# Designing a minibinder for a LysR family protein

The target is the LysR family transcriptional regulator substrate-binding protein from Shouchella clausii.

Target sequence: MPINEKDVEITPFTSTTCLFCASPTYKTLHNGTHSLTELTRYPLVSFSAGSSTRSFLERLFQQQGQTFSPELEVGSIELLIECAKLGMGIGFVAKELIKKELERSELVEIPVDIAIPTREIALITKKAAPLSIAARRFYSHLLAN

Starting binder sequence: MEKIKEIFKNGKPDPDDVQEIKALLAAKDEEFKELFKEVSKDDNLFIATIDSFDDDSPEINVAKIDR

Computed backbone of the complex, before any changes:
Amino acid sequence: MPINEKDVEITPFTSTTCLFCASPTYKTLHNGTHSLTELTRYPLVSFSAGSSTRSFLERLFQQQGQTFSPELEVGSIELLIECAKLGMGIGFVAKELIKKELERSELVEIPVDIAIPTREIALITKKAAPLSIAARRFYSHLLAN
Amino acid sequence: MEKIKEIFKNGKPDPDDVQEIKALLAAKDEEFKELFKEVSKDDNLFIATIDSFDDDSPEINVAKIDR
């Protein structure tokens, strides 16, 4: 039986903006703003097909007439960040996840000539189920902040 | 909305989404680590990303935090 959208509530509670990043050894990427077409000339590091971040990237590139074709696919965010730091390719990650690497100049942001859409994070609840203690605590934390 | 229907009916979240969202939320607020543990035990709670590209049709991708 398909689940109807009226059977759930969707509550956005935070957001993030992802950015392209690379090792400081990619010196040509330090200057100016780059197109996604230009970025296809470099190795790209990403998650496997099927992840939402991978799908987001595929759509960004498709809107610029490009196919997203990563040189390296990795299975964890920690490994993705490490591969980018080692200069194995350009990564695409939420800024919050590389705050220390940016501060330490282990990674450099690569500005691009398009606006990267903000991604929202939401809590989904079933309307027919009473809220658990865990859900109420989560909502209370979100509202206090 | 097609992904919400698909996951509620047939699928399971991509494991890369689960660990990425968990890491992101923990980086935003350290208290989220504990809230994640509580949420992951509740079969009626899900986390999702909502992606909107220059149109009226946002793309919603559900990531269940497994217990």

Every structure and binding effect described here is computed rather than measured.

## The first strand and the loops

What happens with I47V in the binder's first strand and F53K in the loop after it? Computed binding goes down, so the starting sequence remains the template. Binder position 47 only grazes the target either way. Phe53, however, rests against target Phe56, Arg59, Leu60 and Pro117, while lysine finds no lasting contact. Leaving that largely hydrophobic patch is the likely cost, though this design cannot separate the changes.

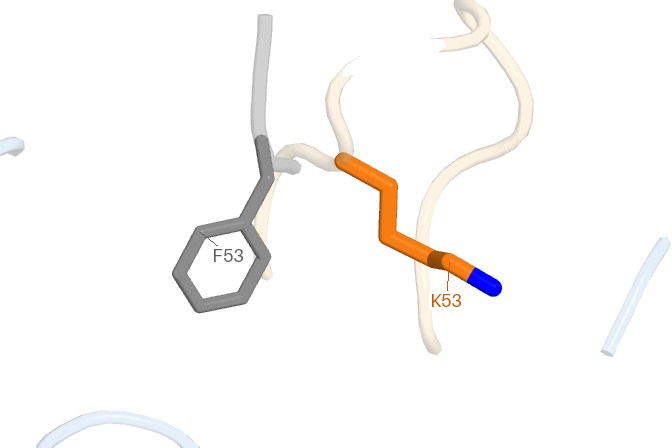
F53K, with the old binder laid onto the new pose, the old side chain gray and the new one orange; target residues, blue in close-ups, are too distant to be drawn. Each close-up shows one of several predicted models, with close polar atoms joined by dashes; the discussion ignores those that don't recur across predictions.

How does N44D fare, in the loop leading into the strand? It brings a predicted gain and becomes the template. Asn44 lies against target Lys126 and Ala129, whereas Asp44 merely brushes target Ser132. Meanwhile, binder Phe36 and Leu45 reach target Phe138, and binder Asp43 meets target Ala134. The benefit may come from this region settling differently.

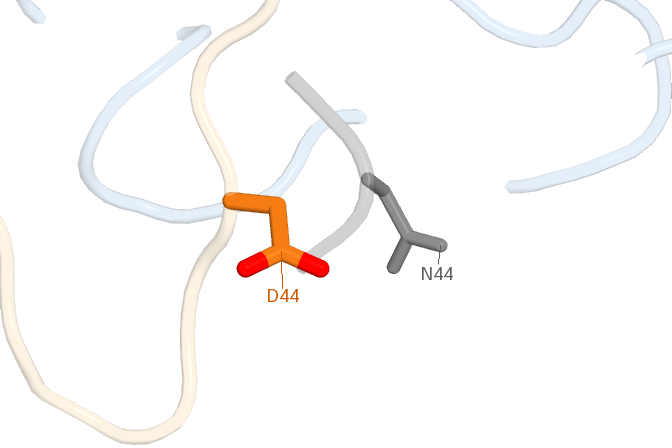
N44D, with the old binder laid onto the new pose and no target residue near enough to draw.

What about D14N, just before helix 2, with F46I in the strand? The modelled interaction gets weaker. Asn14 shifts a hydrogen bond from the backbone of target Ser51 to Gly50, and Ile46 keeps the backbone pairing with target Ile124. Elsewhere, the recently gained contacts of binder Phe36 and Asp43 disappear, which may contribute. Neither change is kept.

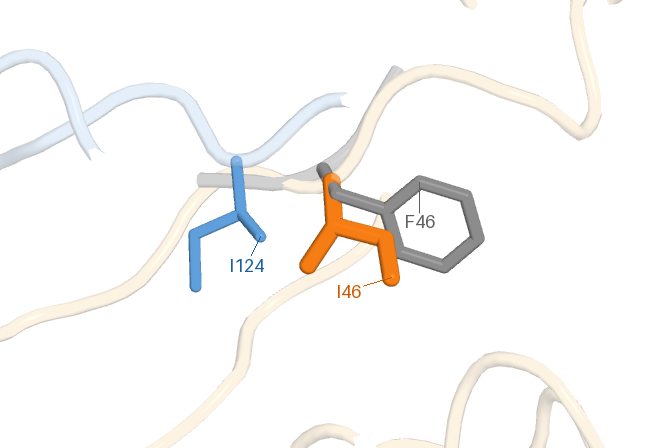
F46I beside target Ile124.

Does the strand benefit from T49F? No, the design underperforms the template in silico. Thr49 sits against target Ile121, and phenylalanine keeps that contact while also reaching target Arg119. The contacts alone do not explain the loss. Threonine's small, branched side chain suits strands, and may fit here better than a bulky ring.

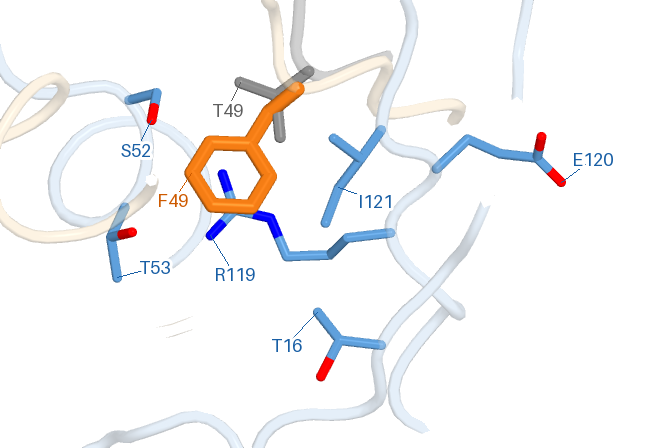
T49F among target Ser52, Thr53, Arg119 and Ile121.

And if T49N is paired with the loop change D43E? The result is a predicted loss. Asn49 trades contact with target Ile121 for a hydrogen bond to target Ser52. Asp43 hydrogen-bonds to the backbone of target Ile133 and Ala134, while the longer glutamate only leans on target Ser132. Either change could be responsible, and both are dropped.

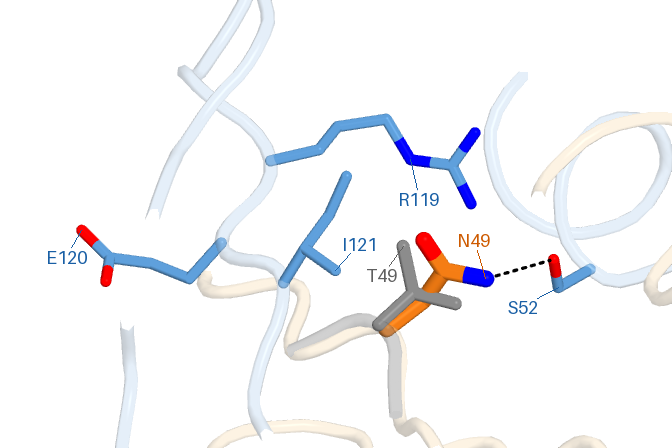
T49N near target Ser52, Arg119, Glu120 and Ile121.

## The helices and the loop after helix 3

Can arginine stand in for lysine in helix 2, as K28R? This design is expected to be a weaker binder. Like Lys28, Arg28 forms a salt bridge with target Glu96 and hydrogen bonds with target Thr14 and the Ser15 backbone. It loses the close fit against Thr14, however, and contacts along the binder's strand loosen. The larger charged group may be harder to accommodate, and lysine stays.

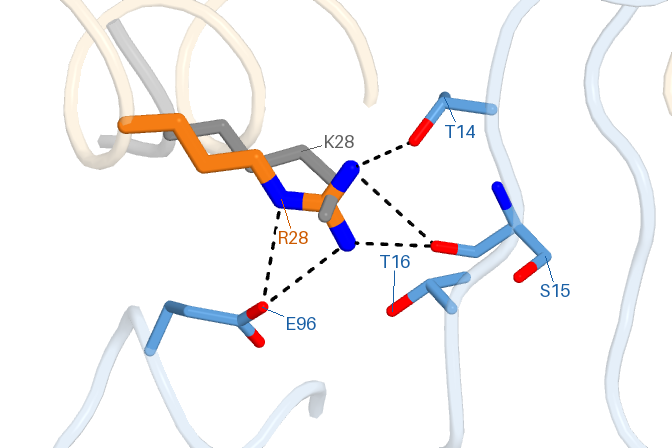
K28R with target Thr14, Ser15, Thr16 and Glu96.

What does D43L do in the loop after helix 3? Computed binding goes down sharply. Leucine makes no lasting target contact, and its side chain cannot reproduce aspartate's hydrogen bonds to target Ile133 and Ala134. These residues begin a helix, where exposed backbone NH groups typically welcome a short, negatively charged side chain. Binder Asp43 probably caps that helix, which would also fit glutamate's failure to make the same bonds.

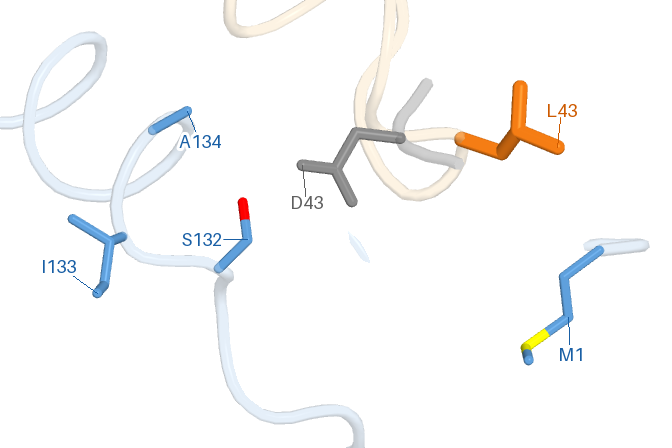
D43L near target Ser132, Ile133 and Ala134.

How do D29S and F32N, around the start of helix 3, compare with the template? They underperform in silico. Phe32 nestles among target Phe13, Phe138, His141 and Leu142, whereas asparagine offers only a hydrogen bond to His141. Ser29 also gives up aspartate's hydrogen bond to that histidine. Emptying a hydrophobic pocket is a plausible cause, although the effects are not separated.

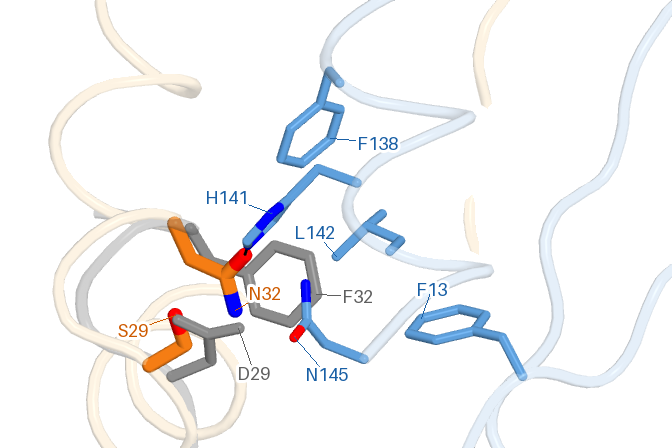
F32N and D29S with target Phe13, Phe138, His141 and Leu142.

What if charges are reversed in helices 2 and 3, with D16K and E31K? The modelled interaction gets stronger, and both changes join N44D in the template. Asp16 hardly reaches the target, but the longer Lys16 lies along target Phe47, Ser51 and Gly75 and hydrogen-bonds to Ser48. Binder position 31 touches target His141 before and after. The new contacts point toward Lys16, but the gain can only be assigned to the pair.

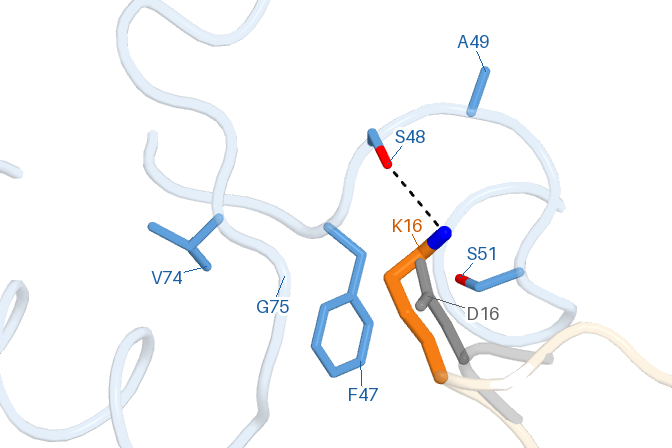
D16K beside target Phe47, Ser48, Ser51 and Gly75.

Does K33L, also in helix 3, make a difference? Yes, it gives a large predicted loss and is discarded. Neither side chain has a lasting target contact, so there is no direct explanation. Binder Asp43 does lose its hydrogen bonds to target Ile133 and Ala134, suggesting an indirect effect on how the loop sits.

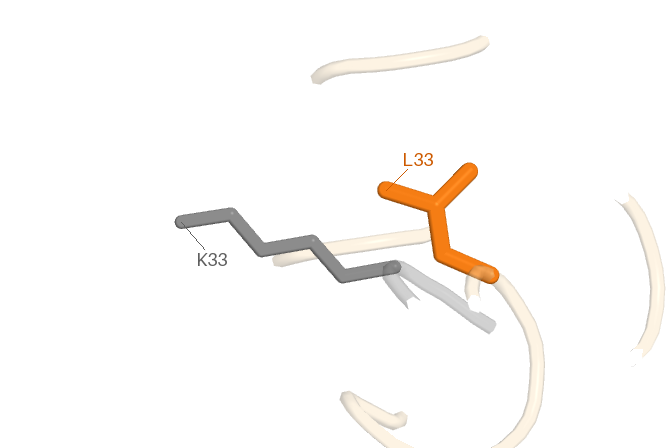
K33L, with no target residue close enough to appear.

What comes of A23K in helix 2? Computed binding is essentially unchanged, and the template keeps alanine. Ala23 skims target Ile77 and Leu97, while lysine presses against target Ile77 and forms a salt bridge with target Glu78. The cost of restraining lysine and stripping water from the charges may cancel that attraction.

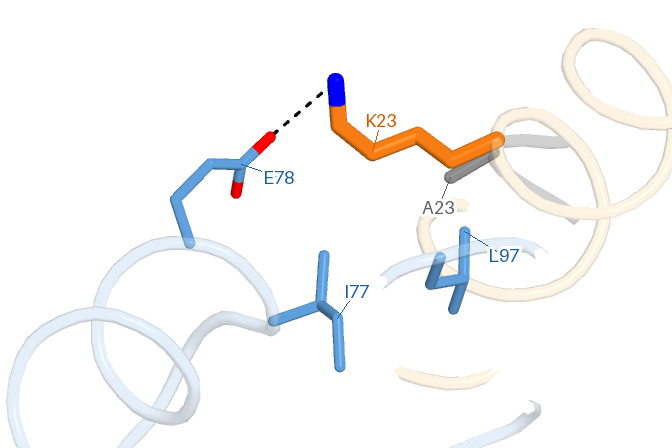
A23K with target Ile77, Glu78 and Leu97.

## Along the strand and its surroundings

How does I47V behave alongside S52P, in the loop after the strand? The pair is expected to make a weaker binder. In this template Ile47 reaches target Phe138, a contact the shorter valine loses. Pro52 fits more closely against target Pro117 than serine does, but proline also restricts the backbone. This design alone cannot say which change matters.

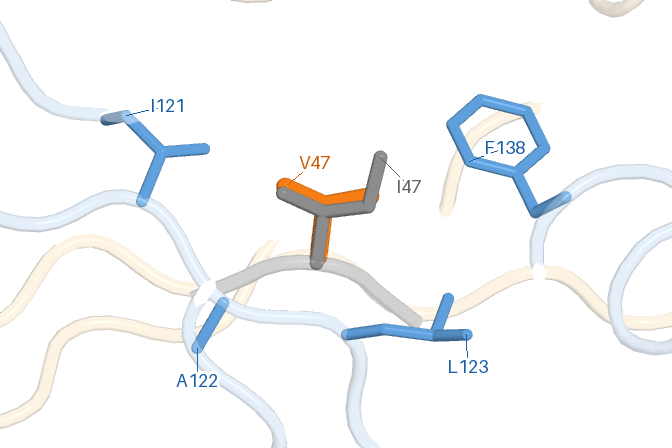
I47V near target Ile121, Ala122, Leu123 and Phe138.

What happens when L45A and F53V shrink the side chains flanking the strand? Computed binding goes down. Ala45 loses leucine's hold on target Ala135 and Phe138. Val53 still meets target Phe56, Arg59, Leu60 and Gln63, adding a backbone hydrogen bond to Gln63, but no longer reaches Pro117. Binder Phe32 and Phe36 also leave target Phe138, so thinner hydrophobic coverage is a reasonable explanation.

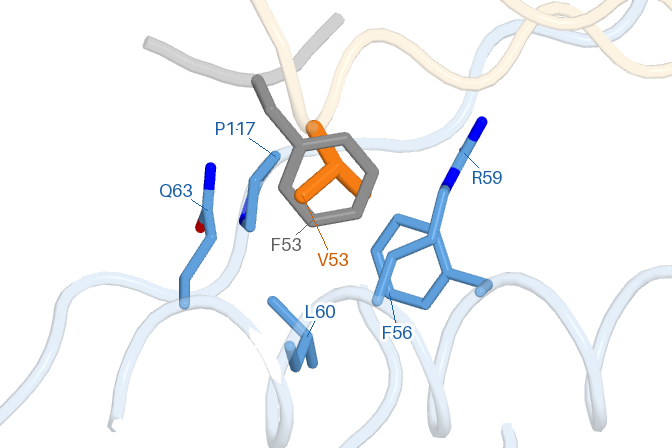
F53V against target Phe56, Arg59, Leu60, Gln63 and Pro117.

Does T49F behave differently with E6I in helix 1? It again underperforms in silico. Ile6 gains a contact with target Glu5 where glutamate had no stable partner, and Phe49 again spans target Arg119 and Ile121. Binder Asp43 loses its hydrogen bonds to the target backbone, which may outweigh these additions.

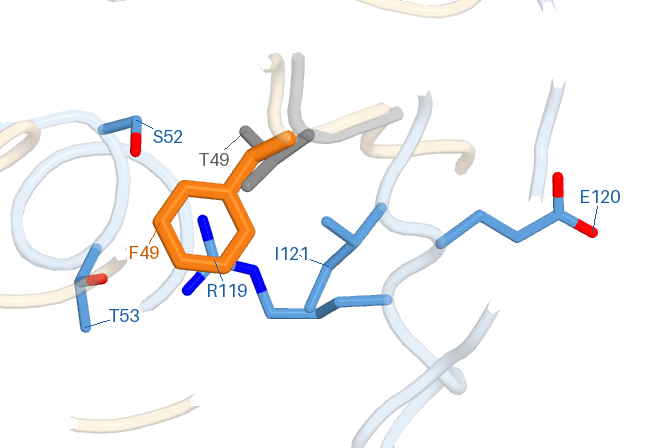
T49F beside target Ser52, Thr53, Arg119 and Ile121.

What does I47V do by itself? The modelled interaction stays about the same, and isoleucine is retained. Valine gives up target Phe138 and only brushes the target's strand, so that contact appears dispensable. This suggests that the earlier losses involving I47V owe more to F53K and S52P.

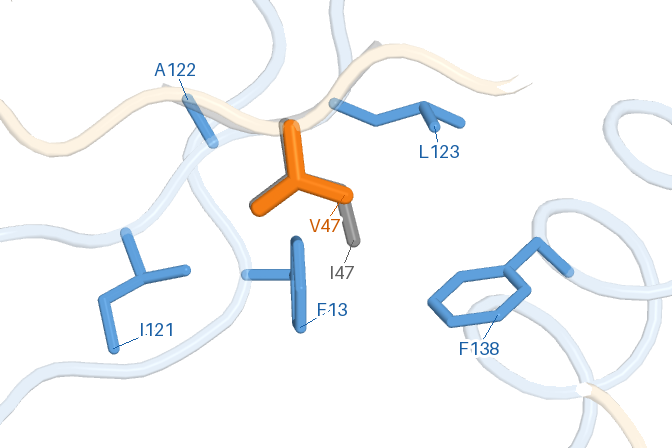
I47V with target Phe13, Ile121, Leu123 and Phe138.

Can bulk be moved within the loop before the strand, using V39L and L45A? The predicted loss is large. Val39 touches target Ala134, and leucine extends to target Leu123, Ala135 and Phe138, while Ala45 largely lets go. Binder Phe36 also leaves target Phe138, and binder Asp43 loses its hydrogen bond to target Ile133. Covering the same surface from another position may displace the loop.

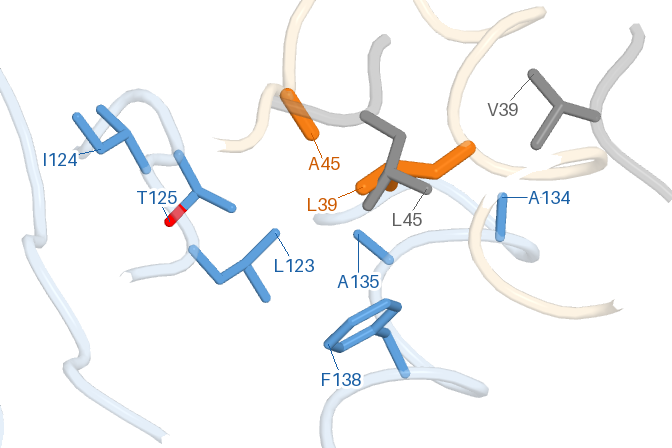
L45A and V39L near target Leu123, Ala134, Ala135 and Phe138.

What about combining T49F in the strand with S52P just beyond it? The modelled interaction gets weaker. Phe49 adds target Ser52 and Arg119 to threonine's contact with Ile121, and Pro52 settles against target Pro117. Farther away, binder Asp14 slips from target Ser51 and binder Asp43 from target Ser132. Local additions may again come at the expense of the wider fit.

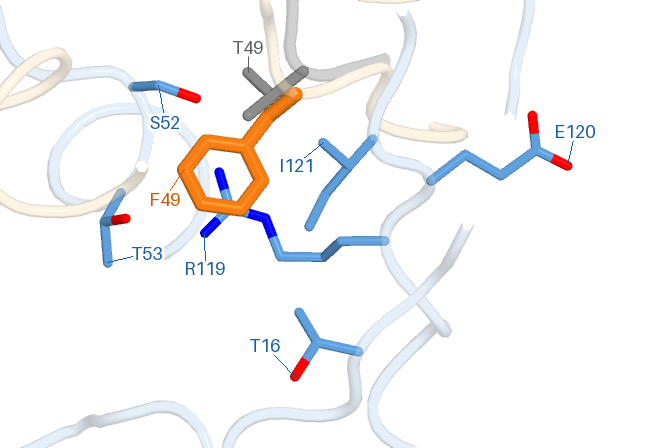
T49F surrounded by target Thr16, Ser52, Arg119 and Ile121.

How do leucines fare in helix 2 and the strand, as D17L and F46L? Computed binding goes down steeply. Asp17 hydrogen-bonds to both the backbone and side chain of target Ser52, which Leu17 scarcely reaches. Leu46 keeps the backbone pairing with target Ile124 but loses phenylalanine's snug contact with it. The missing polar bonds are a likely cause, though neither change is tested alone.

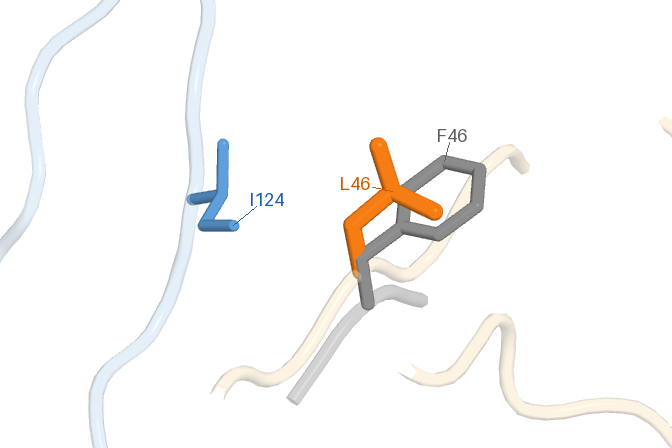
F46L next to target Ile124.

## The whole interface

The best design carries D16K, E31K and N44D. It is expected to be a much stronger binder than the starting sequence, and its interface is predicted with confidence.

Final binder sequence: MEKIKEIFKNGKPDPKDVQEIKALLAAKDEKFKELFKEVSKDDDLFIATIDSFDDDSPEINVAKIDR

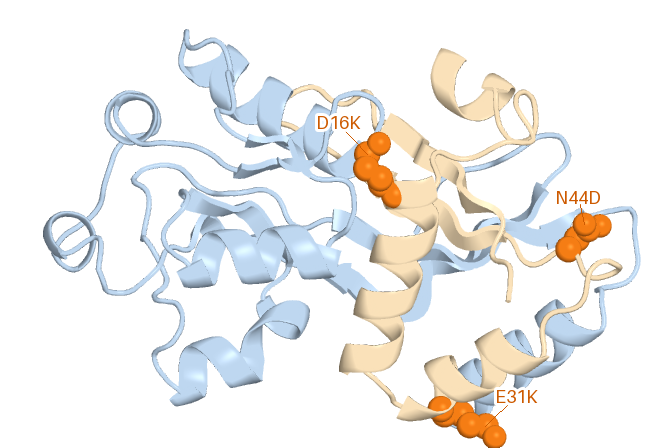
The final complex, with the target pale blue, the binder pale orange and the side chains changed by D16K, E31K and N44D as orange spheres.

The predictions favor a binder whose strand pairs, through the backbones of Phe46, Ala48 and Ile50, with target Ile124, Ala122 and Glu120. Large hydrophobic side chains lie on either side: binder Phe32, Leu35, Phe36 and Leu45 around target Phe138, and binder Phe53 against target Phe56 and Leu60.

The polar contacts appear to need particular shapes. The favored set is binder Asp43 at the helix beginning with target Ile133, binder Asp17 at target Ser52, and binder Lys28 at target Thr14 and Glu96. The predictions also favor Asp44 in the binder's loop and the pair of Lys16 and Lys31 in its helices.

The binder tolerates valine at 47 and lysine at 23 without a predicted gain. The models argue against phenylalanine at 49, arginine at 28 and especially leucine at 33 or 43. Less directly, they also disfavor proline at 52, leucine at 17, and smaller or polar replacements for Phe32, Leu45 and Phe53. Overall, they favor preserving the hydrogen bonds to the target's backbone and the hydrophobic fit around them over simply adding contacts.